Engineer: The target is an antitoxin Xre/MbcA/ParS-like toxin-binding domain-containing protein from Rhodobacterales, with this sequence: MINKPTGGTSRANHERDGSGLTDLCARLVQKYVLDCQKFSAFYTGTATRPVWDRILNEVTGNEELAAEFSMRPQPYFDGQSIVSHCTTQEGIQAVEGFLTQVEYGVYA

The starting design is an antibody Fv, numbered sequentially along each chain: VH: QVQLVQSGAEVKKPGASVKVSCKAFGYTSDKDFSHWVRQAPGQGLEWVGWIKIGDGATNYAQKFQGRVTMTRDTSISTAYMELSRLRSDDTAVYYCARIGFDIERGDPNYYWGQGTMVTVSS VL: DIQMTQSPSSVSASVGDRVTIACRASQSNNGKANWYQQRPGKAPQLLIYASKALQSGVPSRFSGSGSGTDFTLTINSLQPEDFATYYCQQHDGRSKTFGGGTKLEIK

In silico complex, binder last:
């Protein structure tokens, strides 16, 4: 069985069809894998599962929306997601405080 | 887009009661809160309380406990604030505000009524 | 109960000026504060929540800062529509308290 070397070089002023796209797709796949790992840890974590349940039951009522909400950048957290913020105990407490404000209509 | 329309101005004597209504037009949610805030002439804002639209739960500022009652009628998208045993220092513009959380935007949904002047004079 | 102290109670400024308004809470609660703008004859409007997050549609010349008990609202390059009264506000998890207000007047 013959192993083939990876080949091909870009010439100056040439853009090979698909090389820029392939690199972009590879970065997108890598990003999705990392995001899934973060979400999985959030969803299954003993300290963070109650945060997930609270978002689902008290805020969104929908699992797909709860997952998207937990992973999107939040203005309240200076662009950090809830999932990323919950990687520390201090972050978990901050997120729970935010959810309490939402649930009691006092965040504004 | 939500618009809140409040009932008209009221003139009352000390000891009477007043009931102010706040009707919502447009999108509303059971998770929204109707807040009431008053402002005496030339003075600052004072929070009176809130009612949660979906279940009718209430929370009142301590100085209004026992004198204020907030209710809602979801069939006509209307919240009410009733203040009893009126005194001259209850003279104020009373605002309703609808506060919800826009899940899609991640921002507060915050809408105010136009205000209702309540004048208490003997 | 939370007490909110705003300073100054009024300020005169010109279009293009930078203005800073201060607010102090008697308790740290969640360490955040909200800011409202009230134009003459109008209902108040939310300007900033969580000390620094701009409400949708609020111009970027507005900024908020602070934590704990000390908060500031800054307006960079004052515009004619910014002449209004500004209120800070905090909550204790259920109830709200407003500061006394700061009236921003044209010089």
């Amino acid at each position: 069985m013959i192993n083939k070397p990876t080949g091909g070089t870009s010439r100056a002023n040439h853009e090979r069809d698909g090389s820029g796209l392939t690199d972009l797709c590879a970065r997108l796949v890598q990003k999705y894998v990392l995001d899934c790992q973060k979400f999985s840890a959030f969803y299954t974590g003993t300290a963070t599962r109650p945060v997930w349940d609270r978002i689902l039951n008290e805020v969104t009522g929908n699992e797909e929306l709860a997952a998207e909400f937990s992973m999107r950048p939040q203005p309240y957290f200076d662009g950090q997601s809830i999932v990323s913020h919950c990687t520390t105990q201090e972050g978990i407490q901050a997120v729970e405080g935010f959810l309490t404000q939402v649930e009691y209509g006092v965040y504004a | 887009q939500v618009q809140l329309v409040q009932s008209g101005a009221e003139v009352k004597k000390p000891g009477a009661s007043v009931k102010v209504s706040c009707k919502a037009f447009g999108y509303t949610s059971d998770k929204d809160f109707s807040h009431w805030v008053r402002q005496a002439p030339g003075q600052g804002l004072e929070w009176v309380g809130w009612i949660k639209i979906g279940d009718g739960a209430t929370n009142y500022a301590q100085k209004f406990q026992g004198r204020v009652t907030m209710t809602r009628d979801t069939s006509i998208s209307t919240a009410y604030m009733e203040l009893s045993r009126l005194r001259s220092d209850d003279t104020a513009v009373y605002y309703c505000a609808r506060i919800g959380f826009d899940i899609e935007r991640g921002d507060p949904n915050y809408y105010w009524g136009q205000g209702t002047m309540v004048t208490v004079s003997s | 109960d939370i007490q909110m102290t705003q300073s100054p109670s009024s300020v005169s400024a010109s279009v293009g000026d930078r203005v800073t308004i201060a607010c102090r809470a008697s308790q740290s609660n969640n360490g955040k504060a909200n800011w409202y703008q009230q134009r003459p004859g109008k209902a108040p409007q939310l300007l900033i929540y969580a000390s620094k997050a701009l409400q949708s549609g609020v111009p970027s010349r507005f900024s908020g800062s602070g934590s704990g008990t000390d908060f500031t609202l800054t307006i960079n390059s004052l515009q004619p529509e910014d002449f209004a009264t500004y209120y800070c506000q905090q909550h204790d998890g259920r109830s709200k308290t407003f500061g006394g207000g700061t009236k921003l007047e044209i010089k």

How does it sit?

Analyst: The structures and binding changes here are all computational predictions, not observations. The Fv surrounds the end of the target chain, from Tyr104 to Ala108. Heavy Phe33 and Trp50 lie against target Tyr104, while heavy Ile99, Phe101 and Pro108 gather around target Tyr107. Light His91 and Lys96 meet target Val106. Further out, heavy Ile103 reaches target Val59 and Leu65, and light Lys52 forms a salt bridge with target Asp78.

Engineer: With that as the baseline, what about methionine in place of heavy Gly100, together with alanine in place of light Lys96?

Analyst: The glycine's backbone hydrogen-bonds to target Tyr107, and the lysine touches target Val106 and bonds to the backbone of Ala108. The mutant comes out about level in the prediction, so the baseline stays. Neither new residue keeps a steady contact, but light His91 picks up target Tyr107 and Ala108, which may offset the losses.

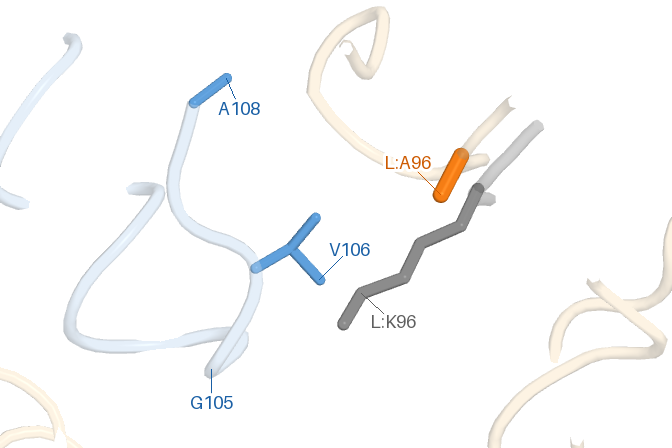
Alanine (orange) in place of light Lys96 (gray), with target Gly105, Val106 and Ala108 in blue. Here and below, any dashes link polar atoms that lie close in one sampled model; the text goes by what most predictions agree on, which may be fewer bonds.

Engineer: And tyrosine in place of light Gly93?

Analyst: That CDR-L3 glycine only grazes target Tyr104 and Val106. By the model, the mutant is about as likely to bind, and it is not kept. The tyrosine rests against both residues and target Thr100, and its backbone bonds to target Gln101. Contacts with target Arg72 and Tyr76 are lost elsewhere, so this looks like an even trade.

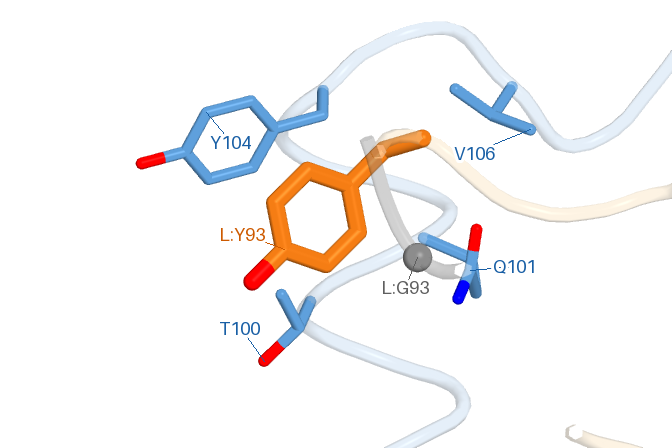
Tyrosine in place of light Gly93 near target Thr100, Gln101, Tyr104 and Val106, with the old binder laid onto the new pose.

Engineer: What does serine in place of light Tyr49 do?

Analyst: This framework tyrosine leans on target Tyr76. The mutant performs much like the baseline in silico and is set aside. Serine merely brushes target Tyr107, which suggests that the ring's contact with Tyr76 is worth little in this design.

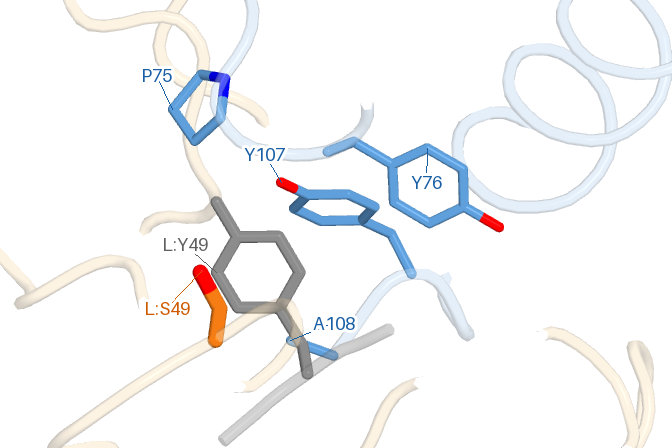
Serine in place of light Tyr49, with target Pro75, Tyr76, Tyr107 and Ala108.

Engineer: How about tyrosine in place of light Asn34?

Analyst: The asparagine, in CDR-L1, is just within reach of target Val106, Tyr107 and Ala108. The prediction is essentially a tie, leaving the baseline unchanged. The larger ring settles against target Tyr107 and Ala108, but the closer contact brings no evident advantage.

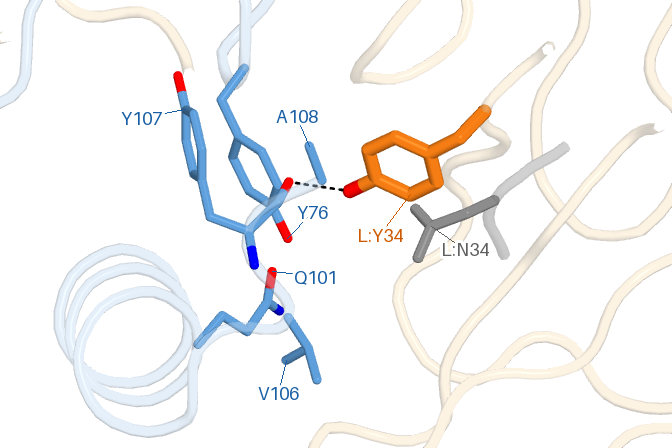
Tyrosine in place of light Asn34, with target residues including Val106, Tyr107 and Ala108.

Engineer: And phenylalanine in place of light Gly93?

Analyst: The glycine again has only glancing contact with target Tyr104 and Val106. This mutant also comes out level, and glycine stays. The ring lies on target Thr100 and Tyr104, while hydrogen bonds to target Gly105 and Arg72 and a contact with Tyr76 disappear. Both aromatics seem to gain local contact at a cost elsewhere.

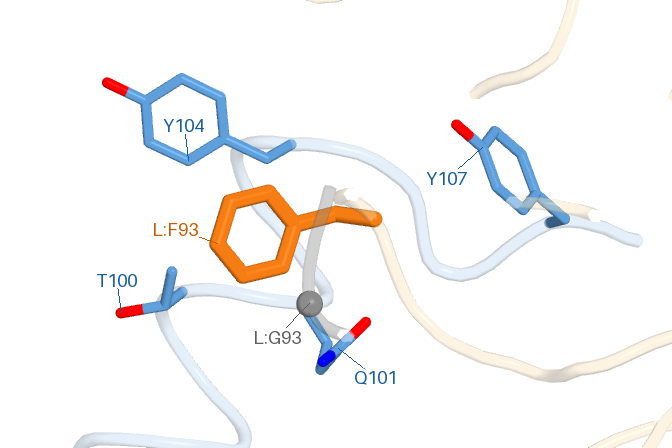
Phenylalanine in place of light Gly93 near target Thr100, Gln101, Tyr104 and Tyr107, with the old binder laid onto the new pose.

Engineer: What about asparagine in place of light His91, with glutamate in place of light Arg94?

Analyst: In CDR-L3, the histidine sits against target Gln101 and Val106, and the arginine skims Val106. The mutant underperforms in silico and is dropped. The model cannot place it on the target with confidence, so there are no new contacts to interpret. The charge reversal could matter, but the two mutations cannot be separated here.

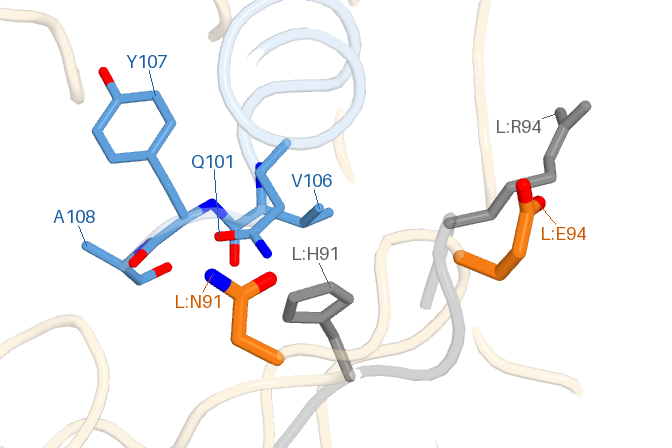
Asparagine in place of light His91 and glutamate in place of light Arg94, laid onto the earlier design's pose, with target Gln101, Val106, Tyr107 and Ala108.

Engineer: And valine in place of light Arg94, alone?

Analyst: The arginine has just that faint contact with target Val106. Binding is about equally likely by the model, so the baseline holds. Valine touches the same residue just as faintly, and light Tyr49 loses target Tyr76. The positive charge appears dispensable in this design.

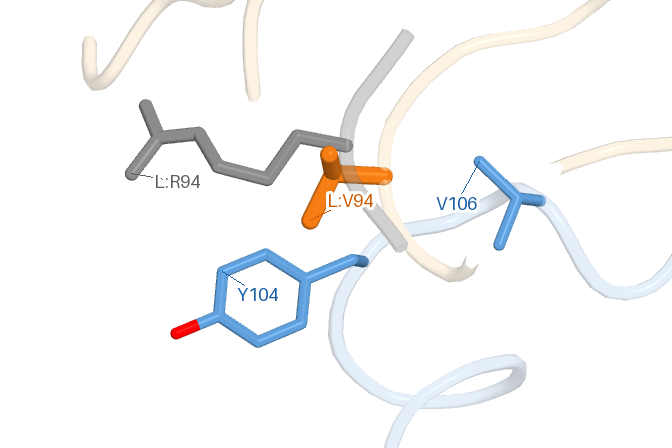
Valine in place of light Arg94, with target Tyr104 and Val106.

Engineer: What happens with tryptophan in place of heavy Tyr110?

Analyst: This CDR-H3 tyrosine rests on target Ala108. The mutant roughly matches the baseline in silico and is not carried forward. Tryptophan keeps that contact. Heavy Lys31 gains target Glu58 and heavy Ile99 gains target Ala108, while light Tyr49 loses target Tyr76. A bigger ring seems to offer no net benefit.

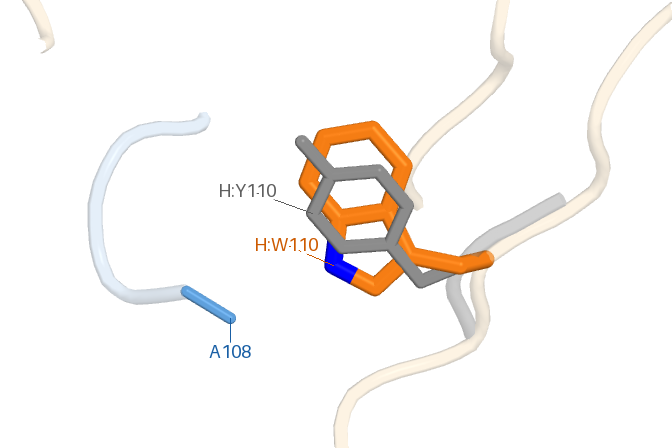
Tryptophan in place of heavy Tyr110, beside target Ala108.

Engineer: And asparagine in place of heavy Tyr110?

Analyst: It replaces the same ring on target Ala108. This mutant comes out ahead in the prediction and becomes the baseline. Asparagine has no lasting contact with the target, heavy Glu104 loses its backbone bond to target Arg72, and light Tyr49 leaves target Tyr76. The contacts don't explain the gain. Perhaps a small polar residue lets the loop settle more easily than either aromatic does.

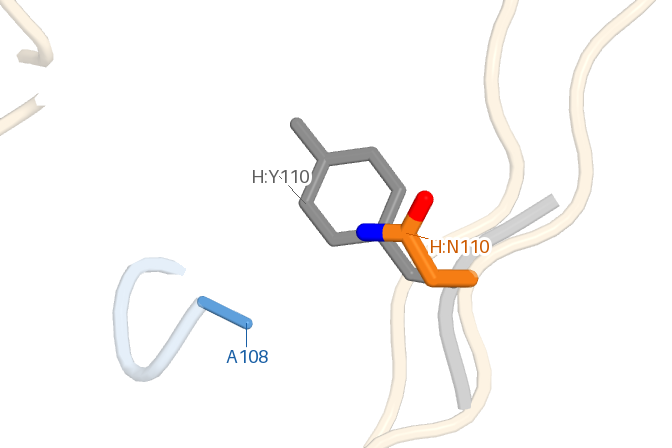
Asparagine in place of heavy Tyr110, with target Ala108.

Engineer: What about isoleucine in place of heavy Lys31?

Analyst: The lysine, in CDR-H1, lies at the fringe of target Glu58 and Val59. The prediction puts the mutant neither ahead nor behind, so lysine stays. Isoleucine only brushes target Val59, probably burying too little of its hydrophobic surface to matter.

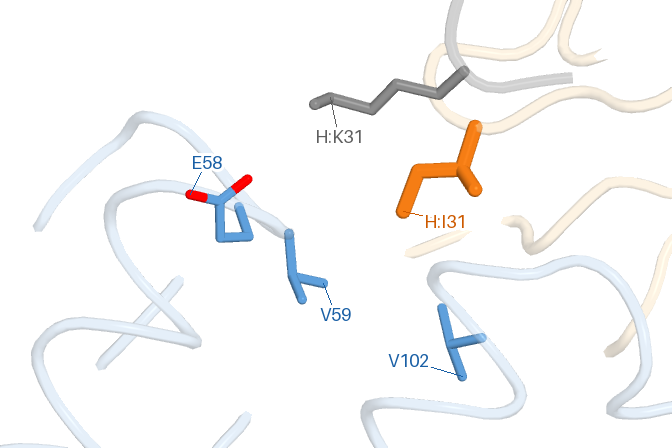
Isoleucine in place of heavy Lys31, with target Glu58, Val59 and Val102.

Engineer: How about valine in place of heavy Phe101, with asparagine in place of light His91?

Analyst: The phenylalanine meets a hydrophobic cluster of target Phe69, Phe98, Val102 and Tyr107. The histidine touches target Gln101 and Val106, and in this baseline hydrogen-bonds to Gln101. The mutant outperforms the baseline in silico, and both mutations are carried forward.

Valine retains target Val102 and Tyr107. Asparagine keeps the histidine's contacts and adds a hydrogen bond to the backbone of target Val106, while heavy Glu104 gains target Leu65. Smaller side chains may seat the target's tail better, though neither mutation can be credited alone. The same asparagine appears in the pair that underperforms, which casts suspicion on light Glu94 there, although the baselines differ too.

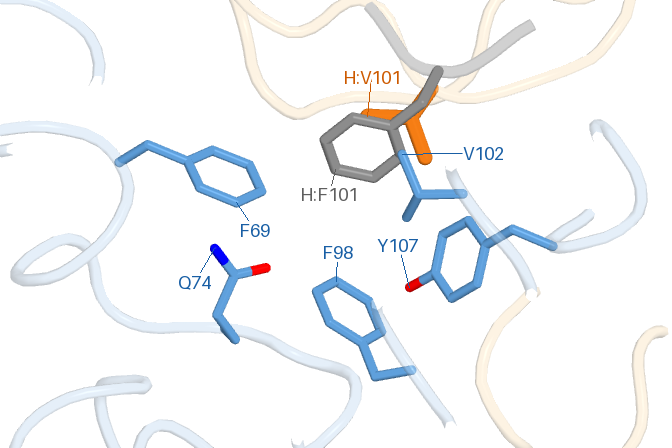
Valine in place of heavy Phe101, with target residues including Phe69, Phe98, Val102 and Tyr107.

Engineer: What does serine in place of light Tyr49 do on this baseline?

Analyst: The tyrosine now lies against target Pro75 and Tyr107. By the model, the mutant is less likely to bind, so tyrosine stays. Serine hardly reaches target Tyr107, and light Asn34 loses its bond to that residue's backbone. The same mutation is neutral in the starting design, where the ring meets target Tyr76, so its value seems to depend on its partners.

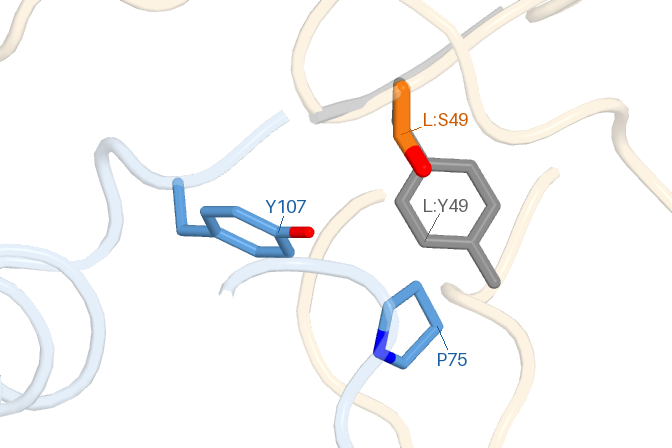
Serine in place of light Tyr49, with target Pro75 and Tyr107.

Engineer: And alanine in place of heavy Gly100?

Analyst: In this baseline the glycine makes no consistent target contact. The mutant is more likely to bind, by the model, and takes over as the baseline. The alanine nestles against target Gly105, heavy Val101 forms a backbone-to-backbone hydrogen bond with target Tyr107, and heavy His35 gains target Val106. Light Asn34 moves its bond from the backbone of target Tyr107 to that of Ala108, which light Tyr36 releases.

A methyl group plausibly fills the space beside a target residue that has no side chain, and it may also stiffen CDR-H3. Methionine makes no steady contact here, though it comes with another mutation on a different baseline.

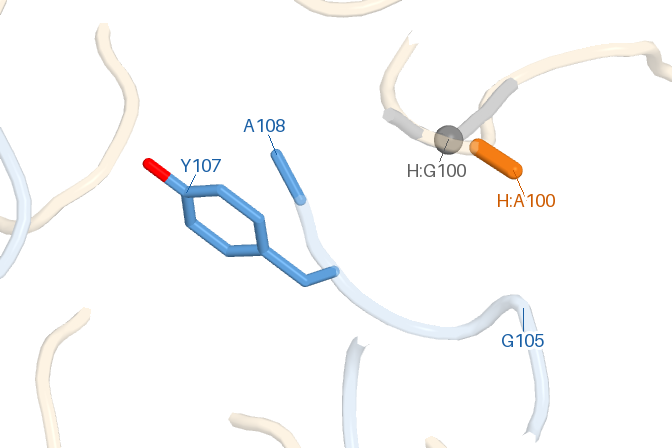
Alanine in place of heavy Gly100, with target Gly105, Tyr107 and Ala108.

Engineer: What about phenylalanine in place of light Ala53?

Analyst: This CDR-L2 alanine grazes target Pro75. The mutant comes out far behind in the prediction and is discarded. The ring does press on that proline, and some contacts with target Tyr107 and Ala108 appear. However, heavy Ala100 leaves target Gly105, heavy His35 leaves target Val106, and heavy Val101 loses its backbone bond to target Tyr107. The bulk may shift the target out of its fit with the heavy chain.

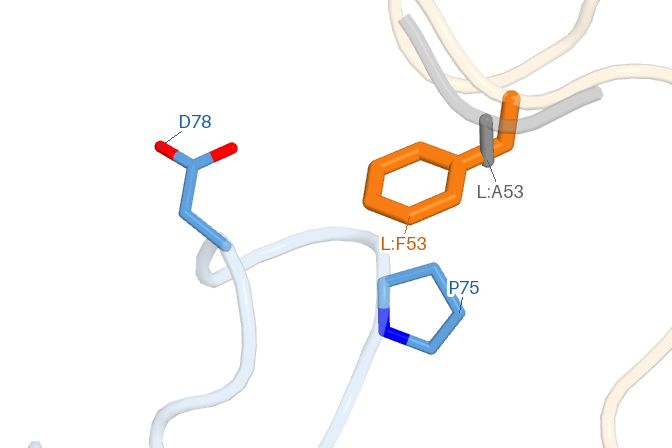
Phenylalanine in place of light Ala53, with target Pro75 and Asp78.

Engineer: And methionine in place of light Tyr49, with serine in place of light Asn91?

Analyst: The tyrosine spans target Pro75, Tyr107 and Ala108. The asparagine touches and hydrogen-bonds to both target Gln101 and Val106. In silico, the mutant underperforms by a wide margin, and the baseline stands. Methionine misses target Ala108, and serine holds target Val106 but loses Gln101. Despite new contacts with target Thr60 and the Tyr107 backbone, the same heavy-chain contacts vanish as with light Phe53. Either mutation, or both, may unseat the tail.

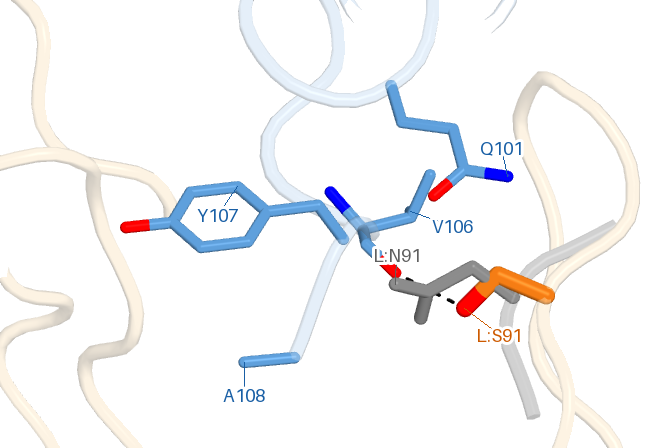
Serine in place of light Asn91, with target Gln101, Val106, Tyr107 and Ala108.

Engineer: Which design ranks highest overall?

Analyst: The one with heavy Ala100, Val101 and Asn110 and light Asn91. It comes out far ahead of the start in the prediction, with a confidently modelled interface. Its sequence is: VH: QVQLVQSGAEVKKPGASVKVSCKAFGYTSDKDFSHWVRQAPGQGLEWVGWIKIGDGATNYAQKFQGRVTMTRDTSISTAYMELSRLRSDDTAVYYCARIAVDIERGDPNNYWGQGTMVTVSS VL: DIQMTQSPSSVSASVGDRVTIACRASQSNNGKANWYQQRPGKAPQLLIYASKALQSGVPSRFSGSGSGTDFTLTINSLQPEDFATYYCQQNDGRSKTFGGGTKLEIK

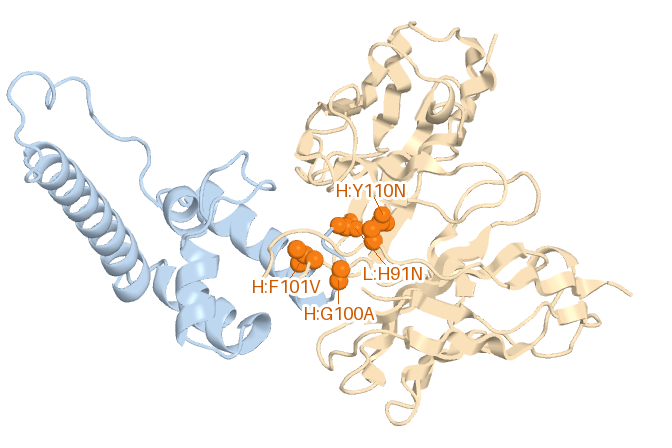
The whole final complex, with the target pale blue, the binder pale orange and the side chains that differ from the start as orange spheres.

Engineer: So what does this target want from a binder?

Analyst: The predictions favor a close fit around target Tyr104 to Ala108, with hydrogen bonds to that backbone from heavy His35, Trp50 and Val101 and light Asn34, Asn91 and Lys96. Aromatics flank it, with heavy Phe33 and Trp50 at target Tyr104, and light Tyr49 across target Pro75 and Tyr107. Hydrophobic heavy Ile103 covers target Val59, Leu65 and Phe69, while light Lys32 and Lys52 supply positive charge for target Asp78.

They also favor modest side chains: alanine at heavy 100, asparagine over an aromatic at heavy 110, and valine at heavy 101 paired with asparagine at light 91. Once that fit is in place, they disfavor a bulky ring at light 53, serine at light 49, and methionine there combined with serine at light 91. Added aromatics at light 34 or 93 bring no predicted gain to the starting design, so extra contact seems to count for less than keeping the target's tail seated.